The target was a thioredoxin family protein from Listeria: MREITNIQMKQILSDKKTGYVYVGRPSCPDCDPFQKKLRNALKETDRQGYYYNTDAARKADKNYTEIIKQMNVRVVPTLIYFTRGLETDRYKGDLDDTNQIKEWLQKQK

The starting binder was an antibody Fv, with heavy (H:) and light (L:) chains each numbered sequentially: VH: QVQLVQSGAEVKKPGASVKVSCKAFGYTFTDNGIHWVRQAPGQGLEWVGWISTDSGSTRYAQKFQGRVTMTRDTSISTAYMELSRLRSDDTAVYYCARPLEILIFDPLAYWGQGTMVTVSS VL: DIQMTQSPSSVSASVGDRVTIACQASQSVYDYLNWYQQRPGKAPQLLIYKEDDLHSGVPSRFSGSGSGTDFTLTINSLQPEDFATYYCQQSLSMPFTFGGGTKLEIK

Folding the sequences together gives this model.
């Protein structure tokens, strides 16, 4: 997964990009186990994703909350699939189940 | 102007349940989640849990897991907290609170007036 | 769970005084540290978030400082309306824990 900045996350939304975005932070206890499983699932399904690190985002610009609001992110970890800059699906499965993560990745067009 | 208005004081016996309501005014109810925080008489503050008013998803402090249920009714902009199998150490003022922004981790900027729940035999 | 320890538990001071209140976390909470004021019989009110950001309408005599595990709330030139109980809170991880409170009393 490629870590992205506030500016790059805005570009995904404004440039109407398609792809997976993982929203998390190193300081979140639930994020580390999920991120490891997500990295393995992306590799095993030959997919690429972006990592929006909210610790870094919050430190860089307090107005990062505008991006969080536009993405409708309420909690971390959160995994979203964007199609042309709009959310078309969000992972709601078990955070500890790598097979569910892989199945969800493979469903997205 | 953001305002949270809670239901009135309740007196309950051990083993009963209580359901506290929190009605939101002055903002779009589904834009921000609702936290619940309690304060036993003469004591500090204790976080109980949170509900996303948009999706209805919840997070509870482990201490309350299995005894607390948080719900909301978006048609009347109202959140609820139900606590079951009450015991005397559940006696407290229960507050609802809204975060400043939409993340569960955002600071609690707006508070209801509190609801006193007394549990006595 | 992250333990939040406040000191002192109470302090007596006069109008015009400078008061400091300490808060210590059992592990790093980075800058996920908030301060609340609670007047008797009232709900808490947000004062400071993100360690040192003042909430809207909070007077500039209030300031926050510190990082990681050690934090301080400072009130410069104490006013009559500042006599209340003050709580720190970590918002890094659930459960979101509060300090035990510091009661600020008029001397």

All structures and outcomes reported here were computed, and no affinity was measured.

## Design 1: L:Tyr32Lys and L:Leu92Asp

In the starting Fv, L:Tyr32 lay against target Arg25 and Arg58 and hydrogen-bonded to Asp55. L:Leu92 contacted target Ser27 and made a backbone hydrogen bond to Arg25. In silico, the affinity of the L:Tyr32Lys, L:Leu92Asp variant declined sharply, and the starting Fv remained the current lead. No reliable binding mode emerged. Lysine between two arginines was plausibly unfavorable, but the changes were not tested separately.

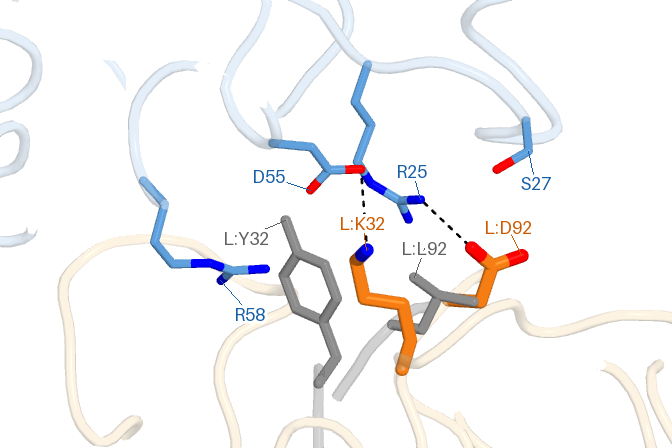
L:Tyr32Lys and L:Leu92Asp, with old side chains in gray, new ones in orange, and target Arg25, Ser27, Asp55 and Arg58 in blue. Throughout, dashed lines are the polar contacts of just the one model drawn; only those that persist from model to model count as bonds in the text.

## Design 2: L:Leu92Val

L:Leu92Val shortened the CDR-L3 residue that met target Arg25 and Ser27. Engineered into the current lead, it tightened predicted binding and was carried forward. Valine kept both the backbone hydrogen bond and the Ser27 contact, so the contacts did not explain the gain.

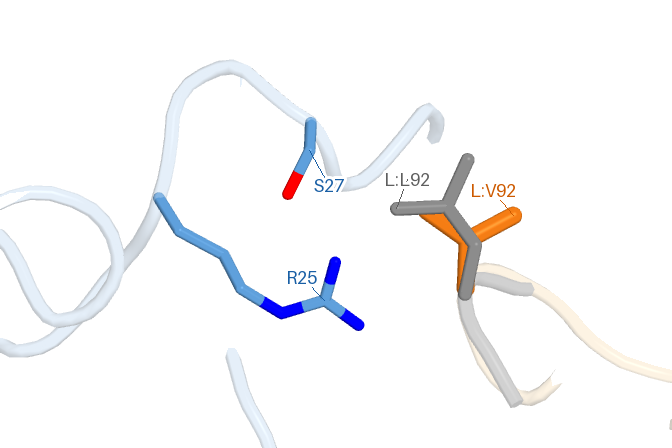
L:Leu92Val beside target Arg25 and Ser27.

## Design 3: H:Arg59Gln and L:Asp53Gly

H:Arg59 in CDR-H2 grazed target Val75, while L:Asp53 in CDR-L2 formed a salt bridge with target Lys62. H:Arg59Gln with L:Asp53Gly yielded a binder predicted to grip the target far less firmly than the current lead. The complex could not be modeled with confidence. Loss of the salt bridge or a more flexible loop may have contributed, as may the arginine replacement.

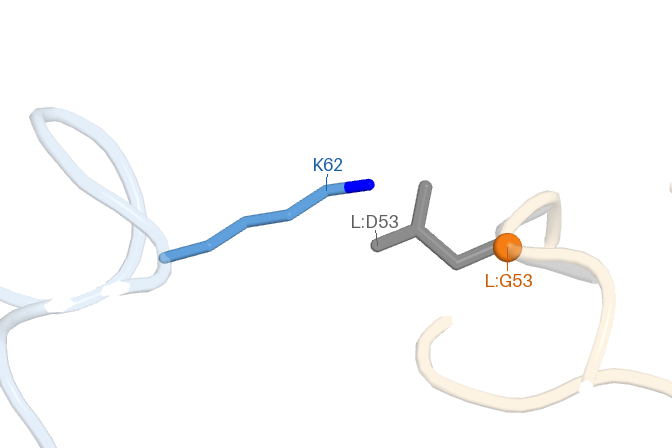
L:Asp53Gly near target Lys62, with the variant superimposed on the earlier design's pose.

## Design 4: H:Phe105Tyr

H:Phe105 in CDR-H3 rested against target Arg25. When H:Phe105Tyr was modeled, it appeared to enhance binding greatly, and the variant became the current lead. Tyrosine kept the Arg25 contact, packed against target Val75 and Val76, and hydrogen-bonded to the Val76 backbone. The added hydroxyl probably anchored the ring to the target loop without sacrificing aromatic packing.

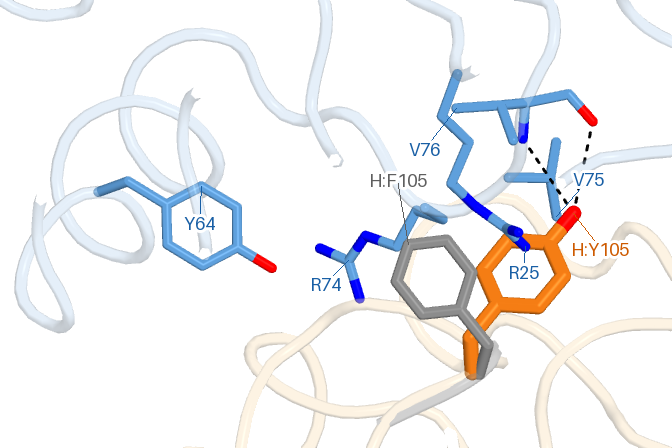
H:Phe105Tyr among target Arg25, Tyr64, Arg74, Val75 and Val76.

## Design 5: H:Ser52Asp and H:Ile102Gly

H:Ser52 in CDR-H2 only brushed target Arg74, whereas H:Ile102 in CDR-H3 nestled against target Ile68, Lys69, Asn72 and Arg74. The H:Ser52Asp, H:Ile102Gly variant was expected to bind less tightly than the current lead and was dropped. Aspartate formed a salt bridge with Arg74, but glycine gave up nearly all of the isoleucine's packing, and neighboring CDR-H3 contacts shifted. The lost packing likely outweighed any benefit from the new charge pair.

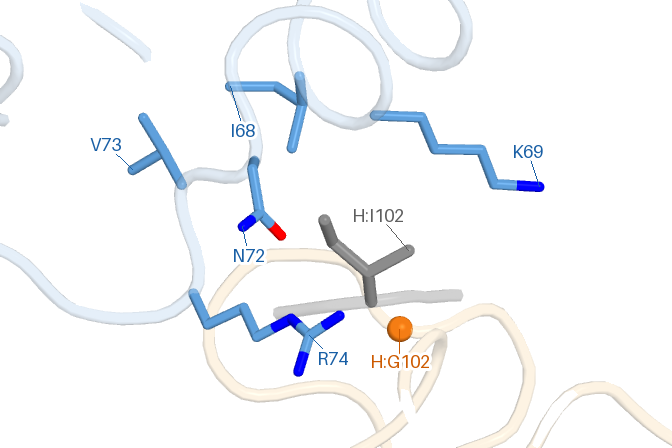
H:Ile102Gly with target Ile68, Lys69, Asn72, Val73 and Arg74.

## Design 6: H:Leu103Lys and L:Tyr32Asp

H:Leu103Lys replaced a CDR-H3 leucine seated against target Ile68, Val73 and Arg74, and L:Tyr32Asp replaced the tyrosine engaging target Arg25, Asp55 and Arg58. Computed affinity fell far below that of the current lead, and no dependable pose was obtained. A charge on a largely hydrophobic patch and the loss of the aromatic ring were both plausible causes.

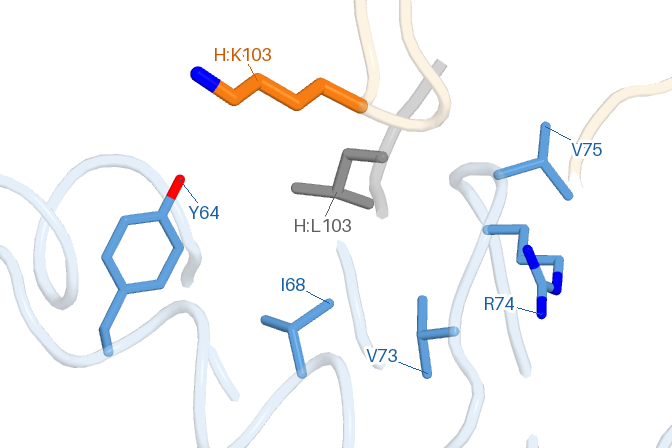
H:Leu103Lys with target Tyr64, Ile68, Val73, Arg74 and Val75.

## Design 7: L:Tyr49Gly

The framework residue L:Tyr49 made only glancing contact with target Lys62. Introduced into the current lead, L:Tyr49Gly roughly preserved predicted binding but was not adopted. Glycine made no persistent target contact, and some contacts elsewhere with target Asn72 and Arg58 disappeared. This peripheral ring apparently contributed little.

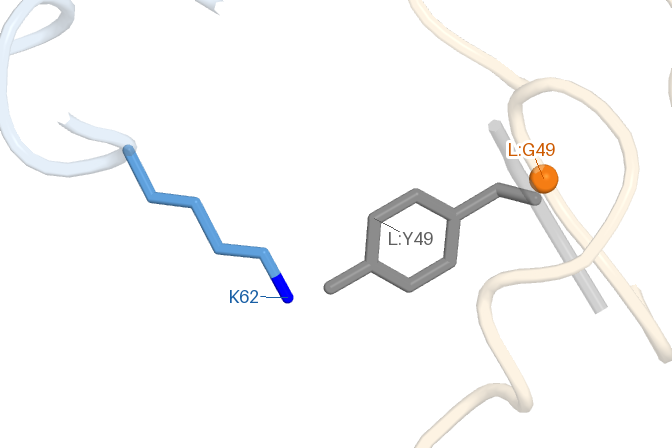
L:Tyr49Gly near target Lys62.

## Design 8: L:Asp31Glu

L:Asp31 in CDR-L1 formed a salt bridge with target Arg58. L:Asp31Glu yielded a binder that, in the model, held the target less firmly than the current lead. Glutamate kept the bridge and added packing against Arg58, but heavy-chain contacts with target Thr65 and Ile68 were lost, and target Lys69 switched salt-bridge partners. The longer side chain may have nudged the Fv out of its preferred position.

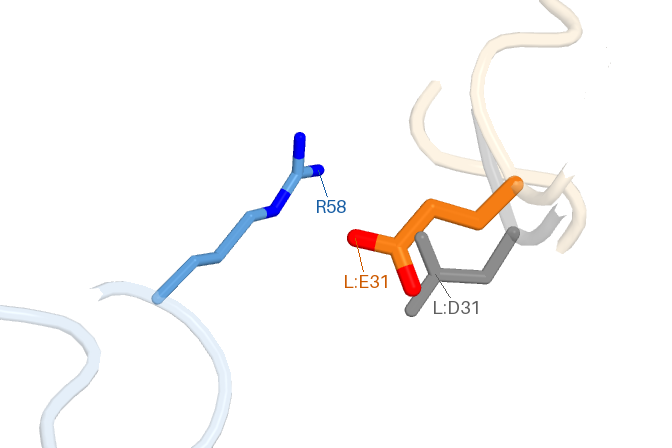
L:Asp31Glu beside target Arg58.

## Design 9: H:Glu101Asp

H:Glu101 in CDR-H3 lay against target Thr65. The change modeled here was H:Glu101Asp, and it appeared to impair binding severely. Aspartate still contacted Thr65 and even hydrogen-bonded to it, while H:Ile102 lost target Asn72 and L:Asp53 lost its salt bridge with target Lys62. A carboxylate held closer to the backbone may have disturbed the loop, although the local contacts did not account for so large a decline.

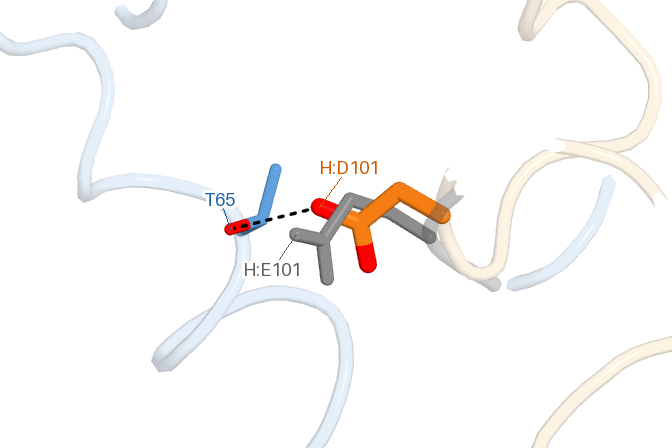
H:Glu101Asp beside target Thr65.

## Design 10: L:Tyr32Gly

L:Tyr32Gly removed the CDR-L1 side chain that spanned target Arg25 and Arg58 and hydrogen-bonded to Asp55. This variant was expected to bind far less tightly than the current lead. Glycine had no lasting contact with the target, and Arg58 also lost its salt bridge with L:Asp31 and its backbone hydrogen bond with L:Lys50. This single change suggested that the tyrosine both supplied an aromatic surface for the arginines and organized nearby interactions.

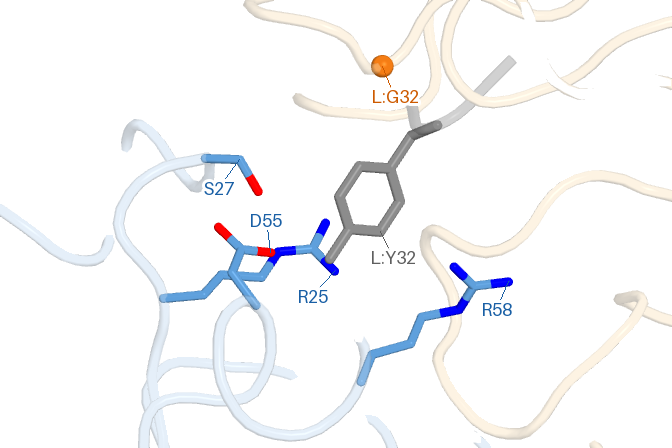
L:Tyr32Gly with target Arg25, Ser27, Asp55 and Arg58.

## Design 11: H:Tyr105Pro and L:Tyr49Asp

H:Tyr105Pro replaced the tyrosine engaging target Arg25, Val75 and Val76, and L:Tyr49Asp replaced the one skimming target Lys62. In silico, affinity dropped steeply relative to the current lead. Proline retained only the Arg25 contact, aspartate found no stable partner, and CDR-H2 contacts were rearranged. Because removing the L:Tyr49 ring had been tolerated, proline was the likelier cause, though a penalty from the new charge could not be excluded.

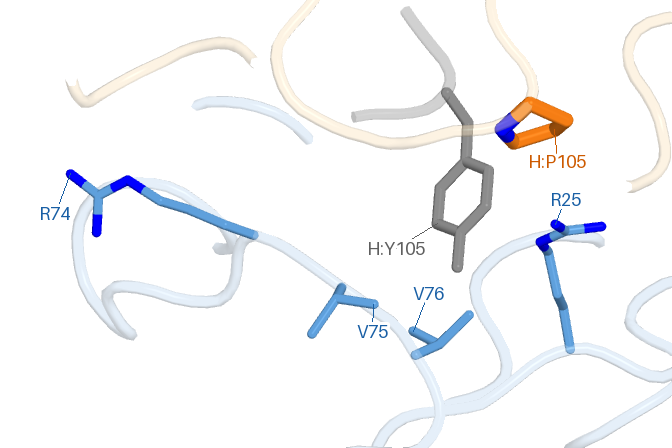
H:Tyr105Pro with target Arg25, Arg74, Val75 and Val76.

## Design 12: H:Asn32Tyr and H:Ser52Asp

H:Asn32 in CDR-H1 and H:Ser52 in CDR-H2 each made marginal contact with target Arg74. Engineered together into the current lead, H:Asn32Tyr and H:Ser52Asp tightened predicted binding, and both were carried forward. Aspartate packed against Arg74 and formed a salt bridge with it, whereas tyrosine only grazed target Lys69 and Arg74. Nearby, H:Asp31 gained packing against Lys69 but lost its backbone hydrogen bond to Arg74. The salt bridge, this time with H:Ile102 intact, was a plausible explanation, but neither change was tested alone.

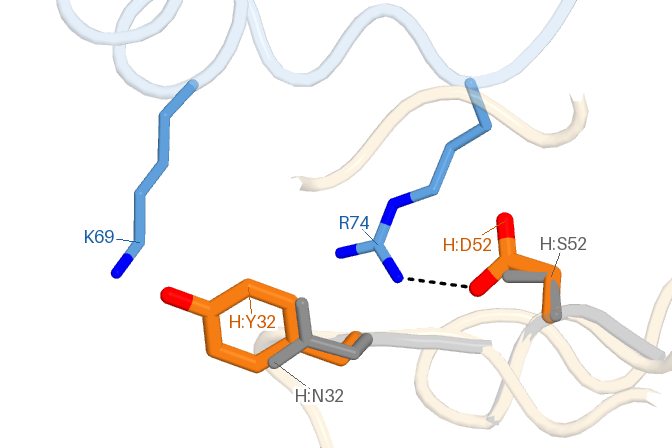
H:Ser52Asp and H:Asn32Tyr near target Lys69 and Arg74.

## Design 13: L:Tyr30Trp and L:Tyr32Gln

In CDR-L1, L:Tyr30 contacted target Ser27, and L:Tyr32 engaged target Arg25, Asp55 and Arg58. L:Tyr30Trp with L:Tyr32Gln yielded a binder with a much weaker predicted grip than the current lead. Tryptophan reached target Pro26 as well as Ser27, but glutamine scarcely met Arg25, and CDR-L3 lost contacts with target Arg25, Ser27 and Pro29. The result fitted the earlier indications that light-chain position 32 needed its tyrosine, although tryptophan's bulk may also have mattered.

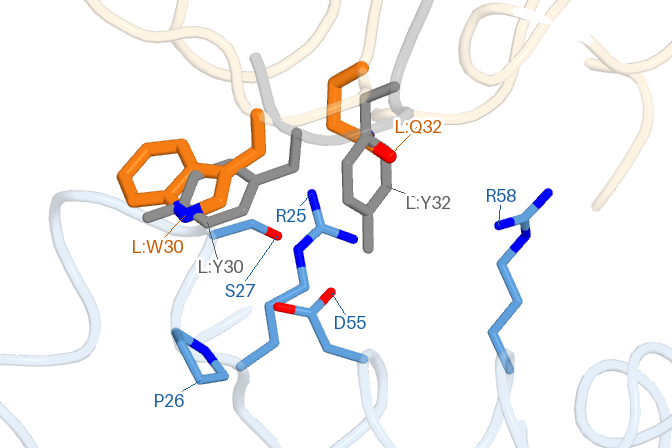
L:Tyr32Gln and L:Tyr30Trp with target Arg25, Pro26, Ser27, Asp55 and Arg58.

## Design 14: H:Leu103Ile

H:Leu103Ile moved the branch point of the side chain seated against target Ile68, Val73 and Arg74. The variant was predicted to bind much less tightly than the current lead. Isoleucine contacted target Tyr64 and Thr65 instead, while H:Glu101 lost Thr65 and H:Ile102 lost Ile68. Branching next to the backbone probably shifted CDR-H3, suggesting that this site required a particular shape as well as hydrophobicity.

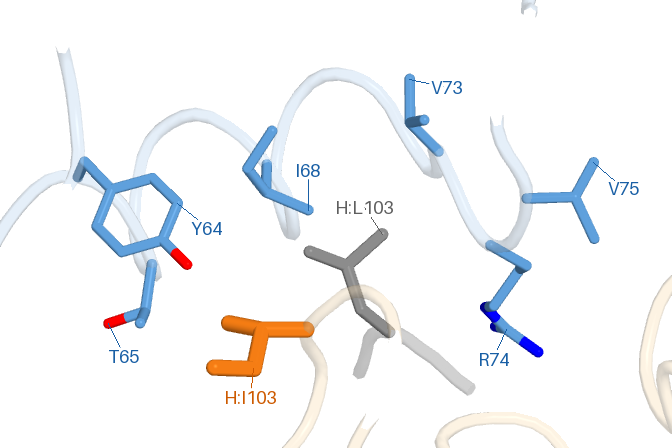
H:Leu103Ile with target Tyr64, Thr65, Ile68, Val73, Arg74 and Val75.

## Design 15: H:Glu101Tyr

H:Glu101Tyr put an aromatic ring in place of the glutamate lying against target Thr65. As modeled, it appeared to leave binding essentially unaffected, and the current lead was retained. Tyrosine kept the Thr65 contact. Taken with the aspartate variant, this suggested that reach mattered more here than negative charge.

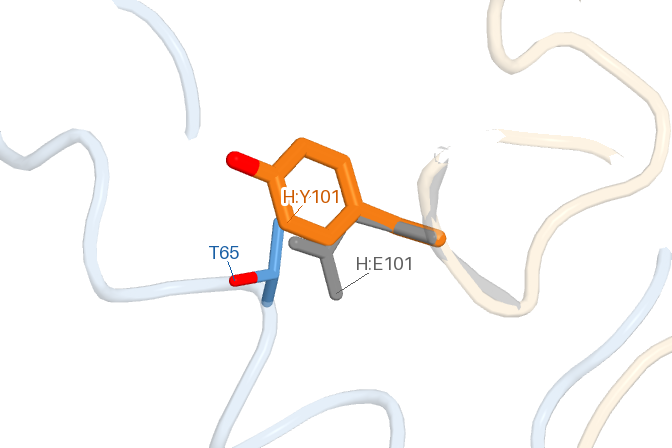
H:Glu101Tyr beside target Thr65.

## Final design and target preferences

Design 12 was the best overall and was predicted to bind far better than the starting Fv. It carried L:Leu92Val, H:Phe105Tyr, H:Asn32Tyr and H:Ser52Asp.

Its sequence was: VH: QVQLVQSGAEVKKPGASVKVSCKAFGYTFTDYGIHWVRQAPGQGLEWVGWIDTDSGSTRYAQKFQGRVTMTRDTSISTAYMELSRLRSDDTAVYYCARPLEILIYDPLAYWGQGTMVTVSS VL: DIQMTQSPSSVSASVGDRVTIACQASQSVYDYLNWYQQRPGKAPQLLIYKEDDLHSGVPSRFSGSGSGTDFTLTINSLQPEDFATYYCQQSVSMPFTFGGGTKLEIK

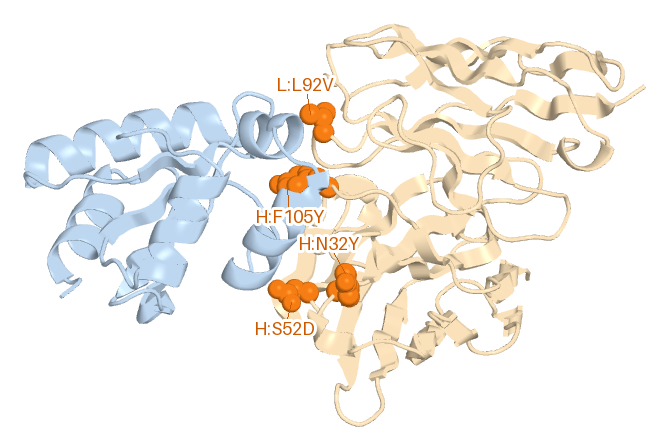
The final complex, with the target in pale blue, the binder in pale orange, and side chains that differ from the start as orange spheres.

The predictions favored a CDR-H3 fitted closely to the target loop from Val73 to Val76 and the adjoining helix. H:Ile102 and H:Leu103 supplied aliphatic packing around target Ile68, H:Ile104 paired backbone to backbone with target Arg74, and H:Tyr105 combined a ring with a hydroxyl that reached the target Val76 backbone. Target Arg74 was also flanked by H:Trp50 and the acidic H:Asp52, the latter favored in combination with H:Tyr32.

On the light chain, the predictions favored tyrosine at position 32 between target Arg25 and Arg58, aspartate over glutamate at 31, and valine over leucine at 92. Keeping L:Asp53 and H:Arg59 appeared prudent, although they were only changed together. There was more latitude at L:Tyr49, which tolerated glycine, and at H:Glu101, which accepted tyrosine but not aspartate.

The models argued against stripping central side chains to glycine or proline, placing charges at aromatic or hydrophobic contacts, and assuming that a conservative change was safe. Against this target, a difference of one methylene group or a moved branch point was enough to weaken predicted binding.